Mutants of a two-helix minibinder against a bacterial nucleoside-triphosphate phosphatase

The target is a nucleoside-triphosphate phosphatase from Peptostreptococcaceae, possibly a single domain of the full protein. The binder is a 63-residue minibinder. No laboratory affinity measurements support the comparisons below: structures and outcomes alike are computed. Each mutant is built on the best design so far and compared with it.

Target sequence: MKNIFIAGDVRIGKSTVIKKTLDLLKYNYENNFKIGGYKCCRNIIIEKHLTKYEFFLVSLRDLSSYKIIENKIINNIDNVEIFTQNFNLYSEKLNNDMKNCQLIILDEIGCAESNSYEFIDSLNKVFDSDKPVLGVLKKKNCSLINDIKKRDDLLLFEVDENNRDFIYKDIYKIILDIL
Starting design: MTDLSDLSASELFEVFRRARAELREKFGPNDPGFWEASYALVQTFFDLRDAREEADDPPPRDF

A model of the two together, with the target as the first chain:
Amino acid sequence: MKNIFIAGDVRIGKSTVIKKTLDLLKYNYENNFKIGGYKCCRNIIIEKHLTKYEFFLVSLRDLSSYKIIENKIINNIDNVEIFTQNFNLYSEKLNNDMKNCQLIILDEIGCAESNSYEFIDSLNKVFDSDKPVLGVLKKKNCSLINDIKKRDDLLLFEVDENNRDFIYKDIYKIILDIL
Amino acid sequence: MTDLSDLSASELFEVFRRARAELREKFGPNDPGFWEASYALVQTFFDLRDAREEADDPPPRDF
């Protein structure tokens, strides 16, 4: 089992669990421990009558960014655009990371990418590879997330108030046994 | 020098990409010093982004 995912409520600290896990792994692997994959980041732009949220995949290897979602809120009405092509453009970076890195971070996978078939194909290749994965699954129902959860090689950890300060130690030990 | 908190997301990405490129040139891509400095730089970038996101009042998201 090498495809390790965490799930949990918004702001429970999922990215902190990943960071603490990585800090332990780096401390024990002083040399060329290359971390691939991505982390989602957002930006907020507030104007007189418009609030705009922009969401990006940011490559952990080179900090290149790919705008994947934009939500323009006008009079409390959401206007969401999903940039399927930009998920697919990022896929080349993920394919290269699968070949060149020891650990792949997928922070996070949701349902917006469900029509980004090149990206999904790259995800499945990463899952089928010999590379350990540490990722985050949004708590949502769609075929992409449900298919990932059904994999026989997946470990899913639920992060909550009771375990969020400790669970990274368990995840670290599992990854260390694979590396 | 501009305060990093005043930069747009695009400007911030560019600042950190440039800093990483300078580290690569200084050490070389296969030097262990590069990997350590690059890891620290990348973590600093995400710490800054995470702090900005926590300071925001985010709306519910369905995607």
């Amino acid at each position: 089992m090498k495809n390790i995912f965490i799930a949990g409520d918004v702001r429970i600290g999922k990215s902190t669990v990943i960071k603490k896990t990585l800090d332990l792994l780096k401390y024990n692997y002083e040399n060329n421990f290359k971390i691939g994959g991505y982390k989602c980041c957002r930006n907020i732009i507030i104007e007189k009558h418009l609030t705009k949220y922009e969401f990006f995949l940011v490559s952990l290897r080179d900090l290149s960014s790919y705008k994947i979602i934009e939500n323009k809120i006008i009079n409390n009405i959401d206007n969401v655009e999903i940039f399927t092509q930009n998920f697919n453009l990022y896929s080349e970076k993920l394919n290269n990371d699968m070949k060149n890195c020891q650990l792949i971070i997928l922070d996070e996978i949701g349902c917006a990418e469900s029509n980004s078939y090149e990206f999904i194909d790259s995800l499945n290749k990463v899952f089928d590879s010999d590379k350990p994965v540490l990722g985050v699954l949004k708590k949502k129902n769609c075929s992409l997330i449900n298919d990932i959860k059904k994999r026989d090689d997946l470990l899913l950890f639920e992060v909550d108030e009771n375990n969020r300060d400790f669970i990274y130690k368990d995840i670290y030990k599992i990854i260390l046994d694979i590396l | 020098m501009t305060d990093l908190s005043d930069l747009s997301a695009s400007e911030l990405f560019e600042v950190f990409r440039r800093a990483r490129a300078e580290l690569r040139e200084k050490f070389g891509p296969n030097d262990p010093g590069f990997w350590e400095a690059s890891y620290a730089l990348v973590q600093t970038f995400f710490d800054l982004r995470d702090a900005r996101e926590e300071a925001d009042d985010p709306p519910p998201r369905d995607f």

The starting design lays two helices and a C-terminal tail across the target. In the first helix, Phe13 packs against the target's Phe56, Val58 and Ser65, while Arg17 lies on Leu63. In the second, Phe46 reaches Lys39, Cys41, Val58, Leu60 and Leu63, Tyr39 covers Leu22, Lys26 and Ile35, and Asp50 forms a salt bridge with Lys39. The tail ends in Phe63, which sits on the target's Phe55 and Ile69. The site is thus a greasy centre with many basic residues around it.

The first mutant, S10A/R20N, changes two positions on helix 1. Ser10 has no steady contact with the target. The side chain of Arg20 hydrogen-bonds to the backbone of the target's Arg61 and touches Asp62, but it also brings one positive charge close to another. Versus the starting design, S10A/R20N is predicted to bind better, and both substitutions are carried forward. Asn20 makes only slight contact with Arg61 and Asp62, and Ala10 makes none that is steady. Relief of the like-charge pair may contribute.

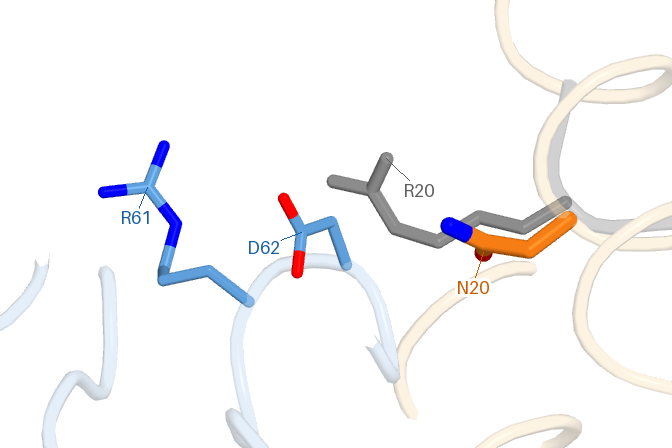
Close-up of R20N near the target's Arg61 and Asp62, with the old side chain in gray, the new one in orange and target residues in blue. The close-ups each come from a single predicted structure, whose polar contacts are dashed; some don't hold up in repeat predictions, and the text doesn't count them.

The next mutant, R17F/P60Y, replaces Arg17, which packs on the target's Leu63, and Pro60, a tail residue resting on Arg42 and Tyr53. R17F/P60Y is predicted to make binding far weaker, and neither substitution is kept. The model gives no dependable pose for this mutant, so its contacts cannot explain the loss or divide it between the two positions.

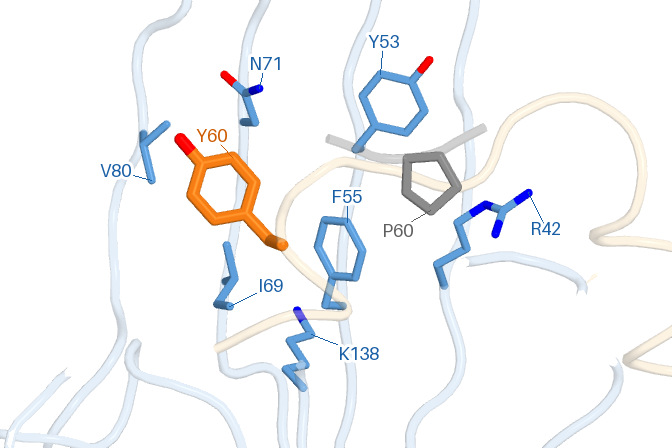
Close-up of P60Y, with the mutant laid onto the earlier design's pose, near target residues including Arg42, Tyr53 and Phe55.

The mutant D56N/D62E alters two acidic residues of the tail. Asp56 packs on the target's Ile44, and Asp62 forms a salt bridge with Lys138. Set against the best design so far, D56N/D62E is the weaker binder by prediction, and the design stays as it was. Glu62 keeps the negative charge and Asn56 loses it, but without a trustworthy pose the cause stays open.

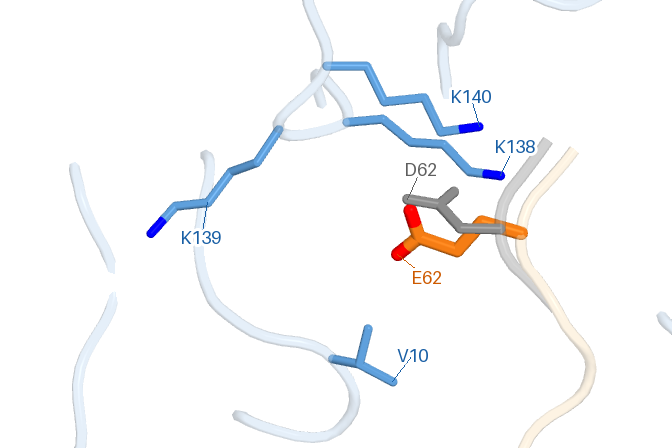
Close-up of D62E near the target's Val10, Lys138, Lys139 and Lys140.

F46L/P60S shortens a large side chain in helix 2 and changes the tail. Phe46 covers the target's Lys39, Cys41, Val58, Leu60 and Leu63; Pro60 touches Arg42 and Tyr53. Versus the best design so far, F46L/P60S is predicted to bind far worse, and it is not adopted. Again no reliable pose emerges, and the two effects cannot be separated.

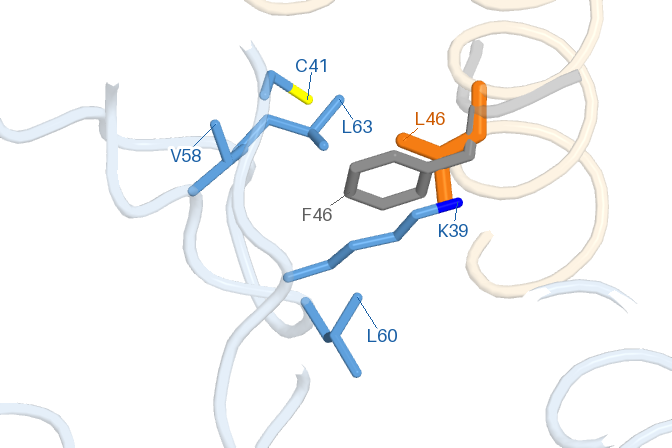
Close-up of F46L, with the mutant laid onto the earlier design's pose, near the target's Lys39, Cys41, Val58, Leu60 and Leu63.

R17F/R49M replaces two arginines. Arg17 packs on the target's Leu63. Arg49 packs on Cys41, and its side chain hydrogen-bonds to Asn43 and to the backbone of Arg42. R17F/R49M is predicted to make binding stronger, and both substitutions are retained. Phe17 now packs on Asp62 and Ser64, while Met49 keeps Cys41 but gives up the hydrogen bonds. Fewer positive charges beside a basic, partly greasy surface may help, though the pair does not show which change matters more.

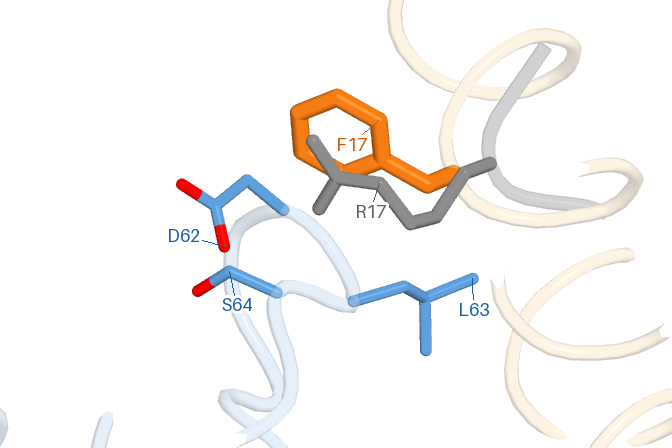
Close-up of R17F near the target's Asp62, Leu63 and Ser64.

W35E is a single substitution on helix 2, where Trp35 packs on the target's Lys34 and Arg61. Set against the best design so far, W35E is the stronger binder by prediction, and Glu35 is carried forward. It still packs on Lys34 and adds a salt bridge with Arg61. A negative charge probably suits this basic patch better than a neutral aromatic ring does.

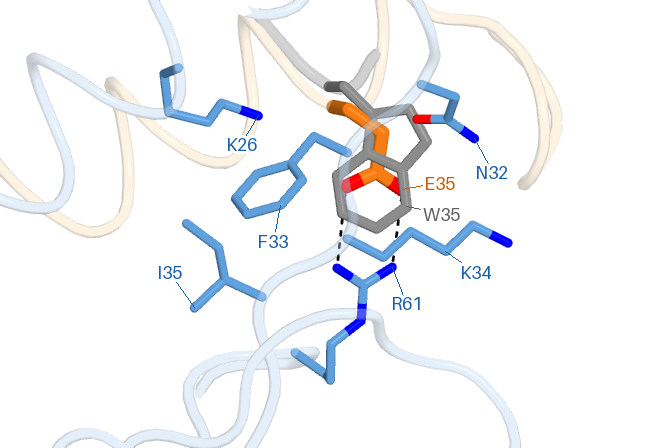
Close-up of W35E near the target's Lys26, Asn32, Phe33, Lys34, Ile35 and Arg61.

P58M/D62Q returns to the tail. Pro58 lies only lightly against the target's Arg11 and Tyr53, and the backbone of Asp62 hydrogen-bonds to Lys140. Versus the best design so far, P58M/D62Q is predicted to bind about equally well, and it is not adopted. Met58 packs on Ile44 and Tyr53, and its backbone hydrogen-bonds to Arg11. Gln62, however, has little contact with Lys140, and the binder's Arg61 loses its salt bridge with the target's Asp78. These gains and losses may cancel.

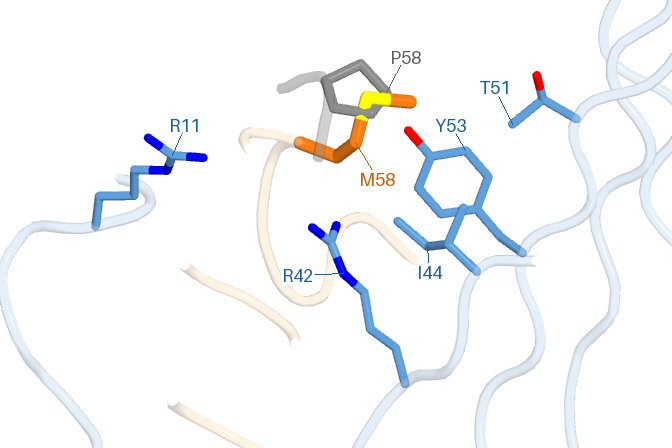
Close-up of P58M near the target's Arg11, Arg42, Ile44, Thr51 and Tyr53.

A40D is another single substitution on helix 2, at a residue without steady target contact. A40D is predicted to make binding weaker, and Ala40 stays. Asp40 has no steady contact either, so the interface does not explain the result.

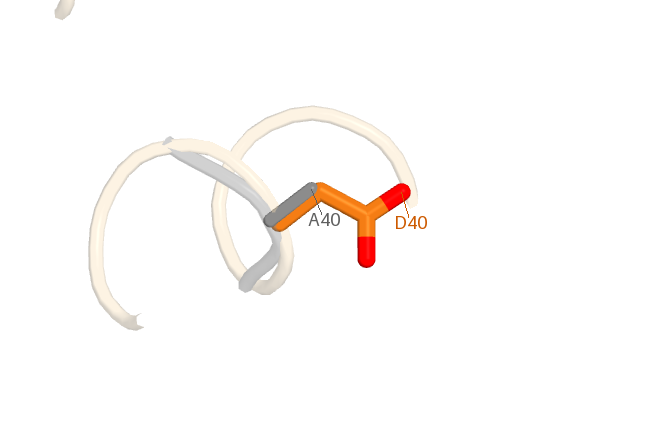
Close-up of A40D, where no target residue is close enough to be drawn.

F13I/F27Y/F46L changes three aromatic residues. Phe13 packs on the target's Cys41, Phe56 and Ser65, and Phe46 on Lys39, Val58 and Leu60; Phe27 has no steady contact. Set against the best design so far, F13I/F27Y/F46L is the stronger binder by prediction, and all three substitutions are kept. Ile13 holds Phe56 and Val58, Leu46 holds Lys39 and Leu60, and the backbones of Ala9 and Ala10 gain hydrogen bonds to Asn43. Smaller side chains may let helix 1 settle closer, but no single substitution can be credited.

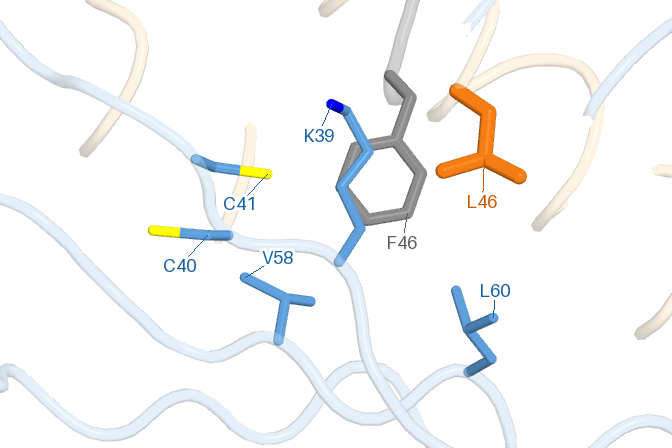
Close-up of F46L near the target's Lys39, Cys40, Cys41, Val58 and Leu60.

N20F/L46Q pairs a larger, greasy residue with a polar one. Asn20 lies lightly against the target's Arg61, Asp62 and Leu63, and Leu46 packs on Lys39 and Leu60. Versus the best design so far, N20F/L46Q is predicted to bind far worse, and it is dropped. The pose shifts: Phe20 packs on Val58 and Leu63, while Gln46 touches Cys41 and its side chain hydrogen-bonds to the backbone of Arg42. These new contacts evidently do not make up for the displaced pose.

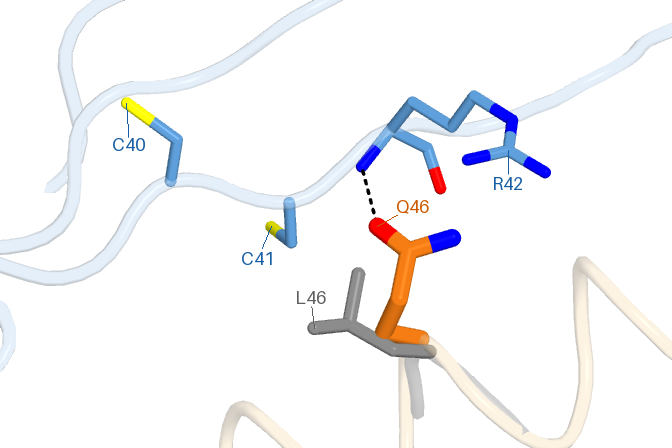
Close-up of L46Q, with the old binder laid onto the new pose, near the target's Cys40, Cys41 and Arg42.

In A9Q/Y39V, Ala9 packs on the target's Asn43 and hydrogen-bonds to it through its backbone, and Tyr39 packs on Lys26 and Ile35. A9Q/Y39V is predicted to make binding weaker, and the design is unchanged. Gln9 has only faint contact with Arg42 and Asn43, and Val39 has none that is steady. Valine is probably too small to replace the tyrosine, although the change at position 9 may also contribute.

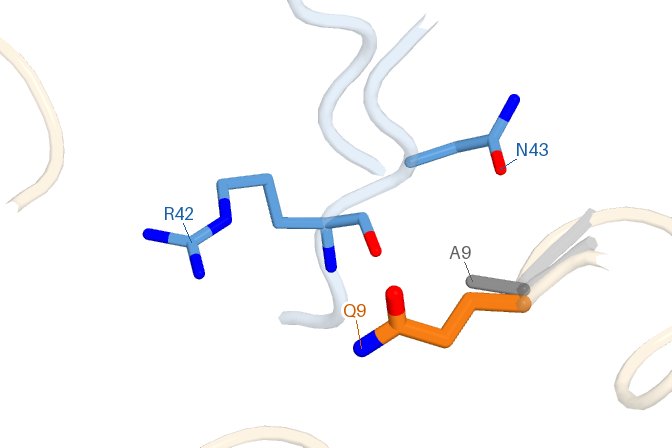
Close-up of A9Q near the target's Arg42 and Asn43.

A10F/F63Y adds a ring on helix 1 and a hydroxyl at the tail's end. Ala10 packs on the target's Asn43 and Phe56, and Phe63 on Phe55, Ile69, Asn71 and Val80. Set against the best design so far, A10F/F63Y is about equivalent by prediction, and it is not adopted. Both residues keep their contacts, and Tyr63 adds a hydrogen bond to Asn71. Ile13, however, loses Phe56, which may offset the gain.

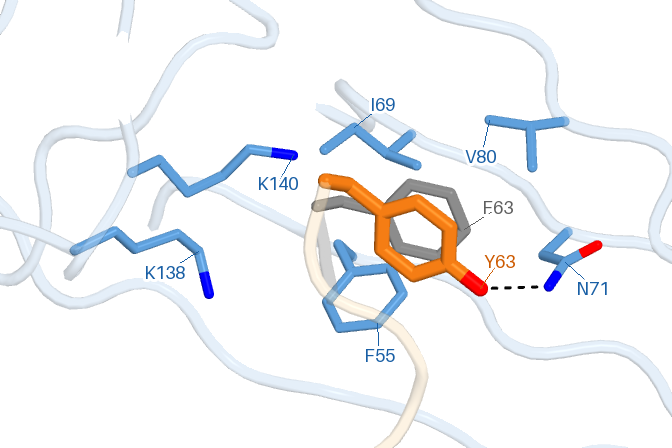
Close-up of F63Y near the target's Phe55, Ile69, Asn71, Val80, Lys138 and Lys140.

Q43K/F63Q changes Gln43, which packs on the target's Lys19, and again Phe63 in its greasy pocket. Versus the best design so far, Q43K/F63Q is predicted to bind about equally well, and the design stays as it was. Lys43 gains a salt bridge with Asp23, while Gln63 only grazes Asp78 and Val80. The new charge pair may compensate for the lost packing.

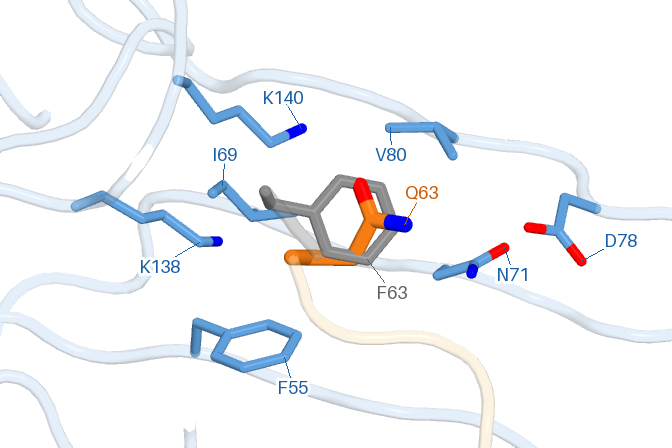
Close-up of F63Q near target residues including Phe55, Ile69, Asn71, Asp78 and Val80.

Q43L/D57P again replaces Gln43 on Lys19, together with Asp57, whose backbone hydrogen-bonds to the target's Arg42. Q43L/D57P is predicted to make binding stronger, and both substitutions are carried forward. Leu43 packs on Lys19, Leu22 and Lys26; Pro57 packs on Ile44, and its backbone hydrogen-bonds to Tyr53. Added greasy contact at both positions is a likely reason, with the shares unknown.

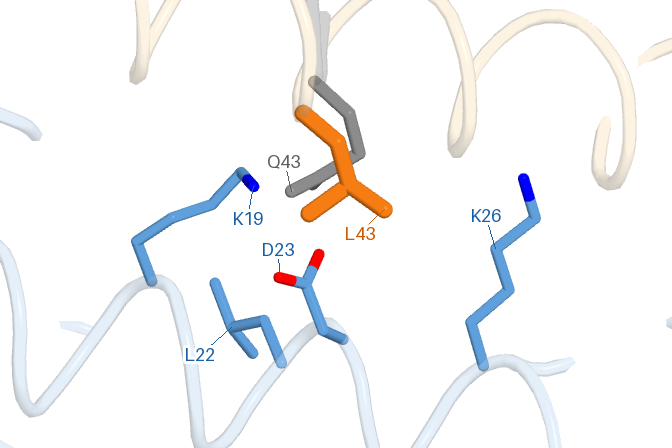
Close-up of Q43L near the target's Lys19, Leu22, Asp23 and Lys26.

In L46Y/E53D, Leu46 packs on the target's Lys19 and Lys39, and Glu53 packs on Arg42, forms a salt bridge with it and hydrogen-bonds to it through its backbone. Set against the best design so far, L46Y/E53D is about equivalent by prediction, and it is not adopted. Tyr46 adds Ile18, Leu60 and a hydrogen bond to Asp107. Asp53 keeps the salt bridge but loses the packing on Arg42, which may balance the account.

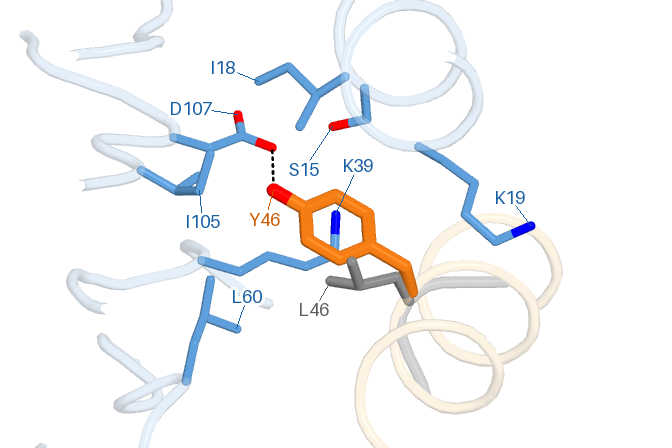
Close-up of L46Y, from the mutant with E53D, near target residues including Ile18, Lys19, Lys39, Leu60 and Asp107.

L46Y/F63H combines the same change at Leu46, on Lys19 and Lys39, with one at Phe63, which packs on the target's Phe55, Ile69, Asn71 and Val80. Versus the best design so far, L46Y/F63H is predicted to bind about equally well, and it is set aside. Tyr46 again reaches Asp107 and Leu60. His63 hydrogen-bonds to Asn71 but loses the packing, so gain and loss may cancel.

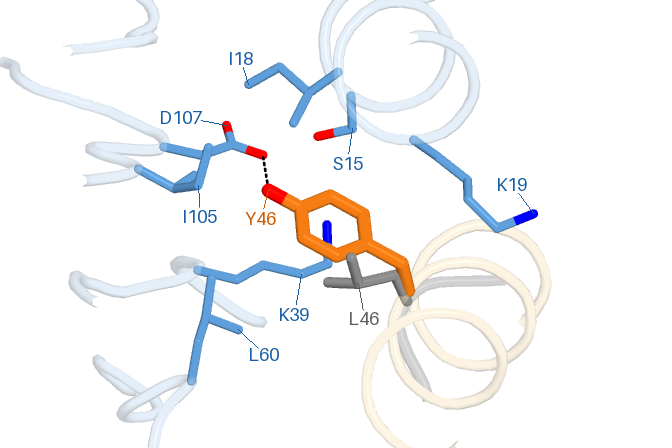
Close-up of L46Y, from the mutant with F63H, near target residues including Ser15, Ile18, Lys19, Lys39 and Asp107.

A10L/N20T enlarges Ala10, which packs on the target's Asn43 and hydrogen-bonds to it through its backbone, and changes Asn20, which lies lightly on Arg61, Asp62 and Leu63. A10L/N20T is predicted to make binding no different, and it is not adopted. Leu10 adds Phe56 and Thr20 packs on Asp62, but Val42 loses Leu63, a possible offset.

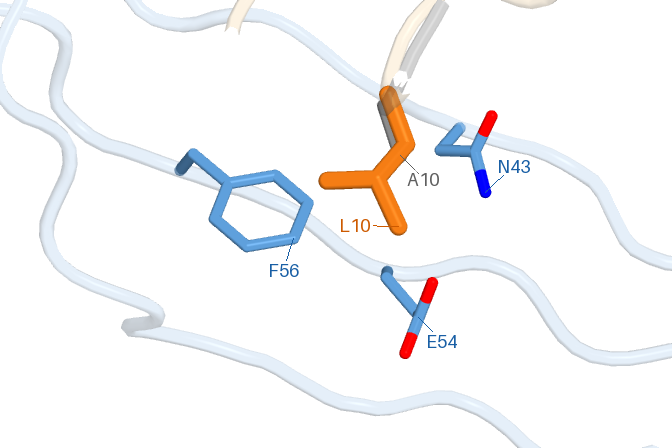
Close-up of A10L near the target's Asn43, Glu54 and Phe56.

The best design overall is therefore the Q43L/D57P mutant, which also carries S10A, F13I, R17F, R20N, F27Y, W35E, F46L and R49M. It is predicted to bind far better than the starting design.

Final design: MTDLSDLSAAELIEVFFRANAELREKYGPNDPGFEEASYALVLTFLDLMDAREEADPPPPRDF

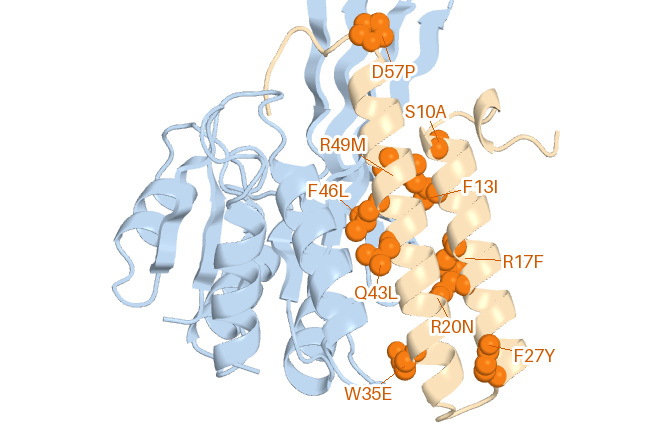
The whole final complex, with the target in pale blue, the binder in pale orange and the side chains that differ from the start as orange spheres.

Taken together, the predictions favor a binder that matches a greasy centre and a basic rim. On helix 1, Ile13 and Phe17 serve the centre around the target's Phe56, Val58 and Leu63, and small alanines at positions 9 and 10 fit beside Asn43, though larger greasy residues at position 10 appear tolerated. On helix 2, Leu43 suits Leu22 and the flanking lysines, and Tyr39 seems worth keeping. Position 46 accepts leucine or tyrosine, whereas glutamine appears only in a much weaker pair.

Acidic side chains suit the rim: Glu35 meets Arg61, in the clearest single-substitution gain, while Asp50 meets Lys39 and Glu53 meets Arg42. In the tail, Phe63 fills a greasy pocket, yet its polar replacements come out about even alongside other changes. Pro60 is best left alone, since both pairs that alter it are far weaker, while their partner substitutions, R17F and F46L, recur in stronger mutants. The predictions also advise against arginine at position 20 near the target's Arg61, a bulky phenylalanine there, and an aspartate at position 40. Except at positions 35 and 40, these lessons rest on substitutions made together and remain tentative.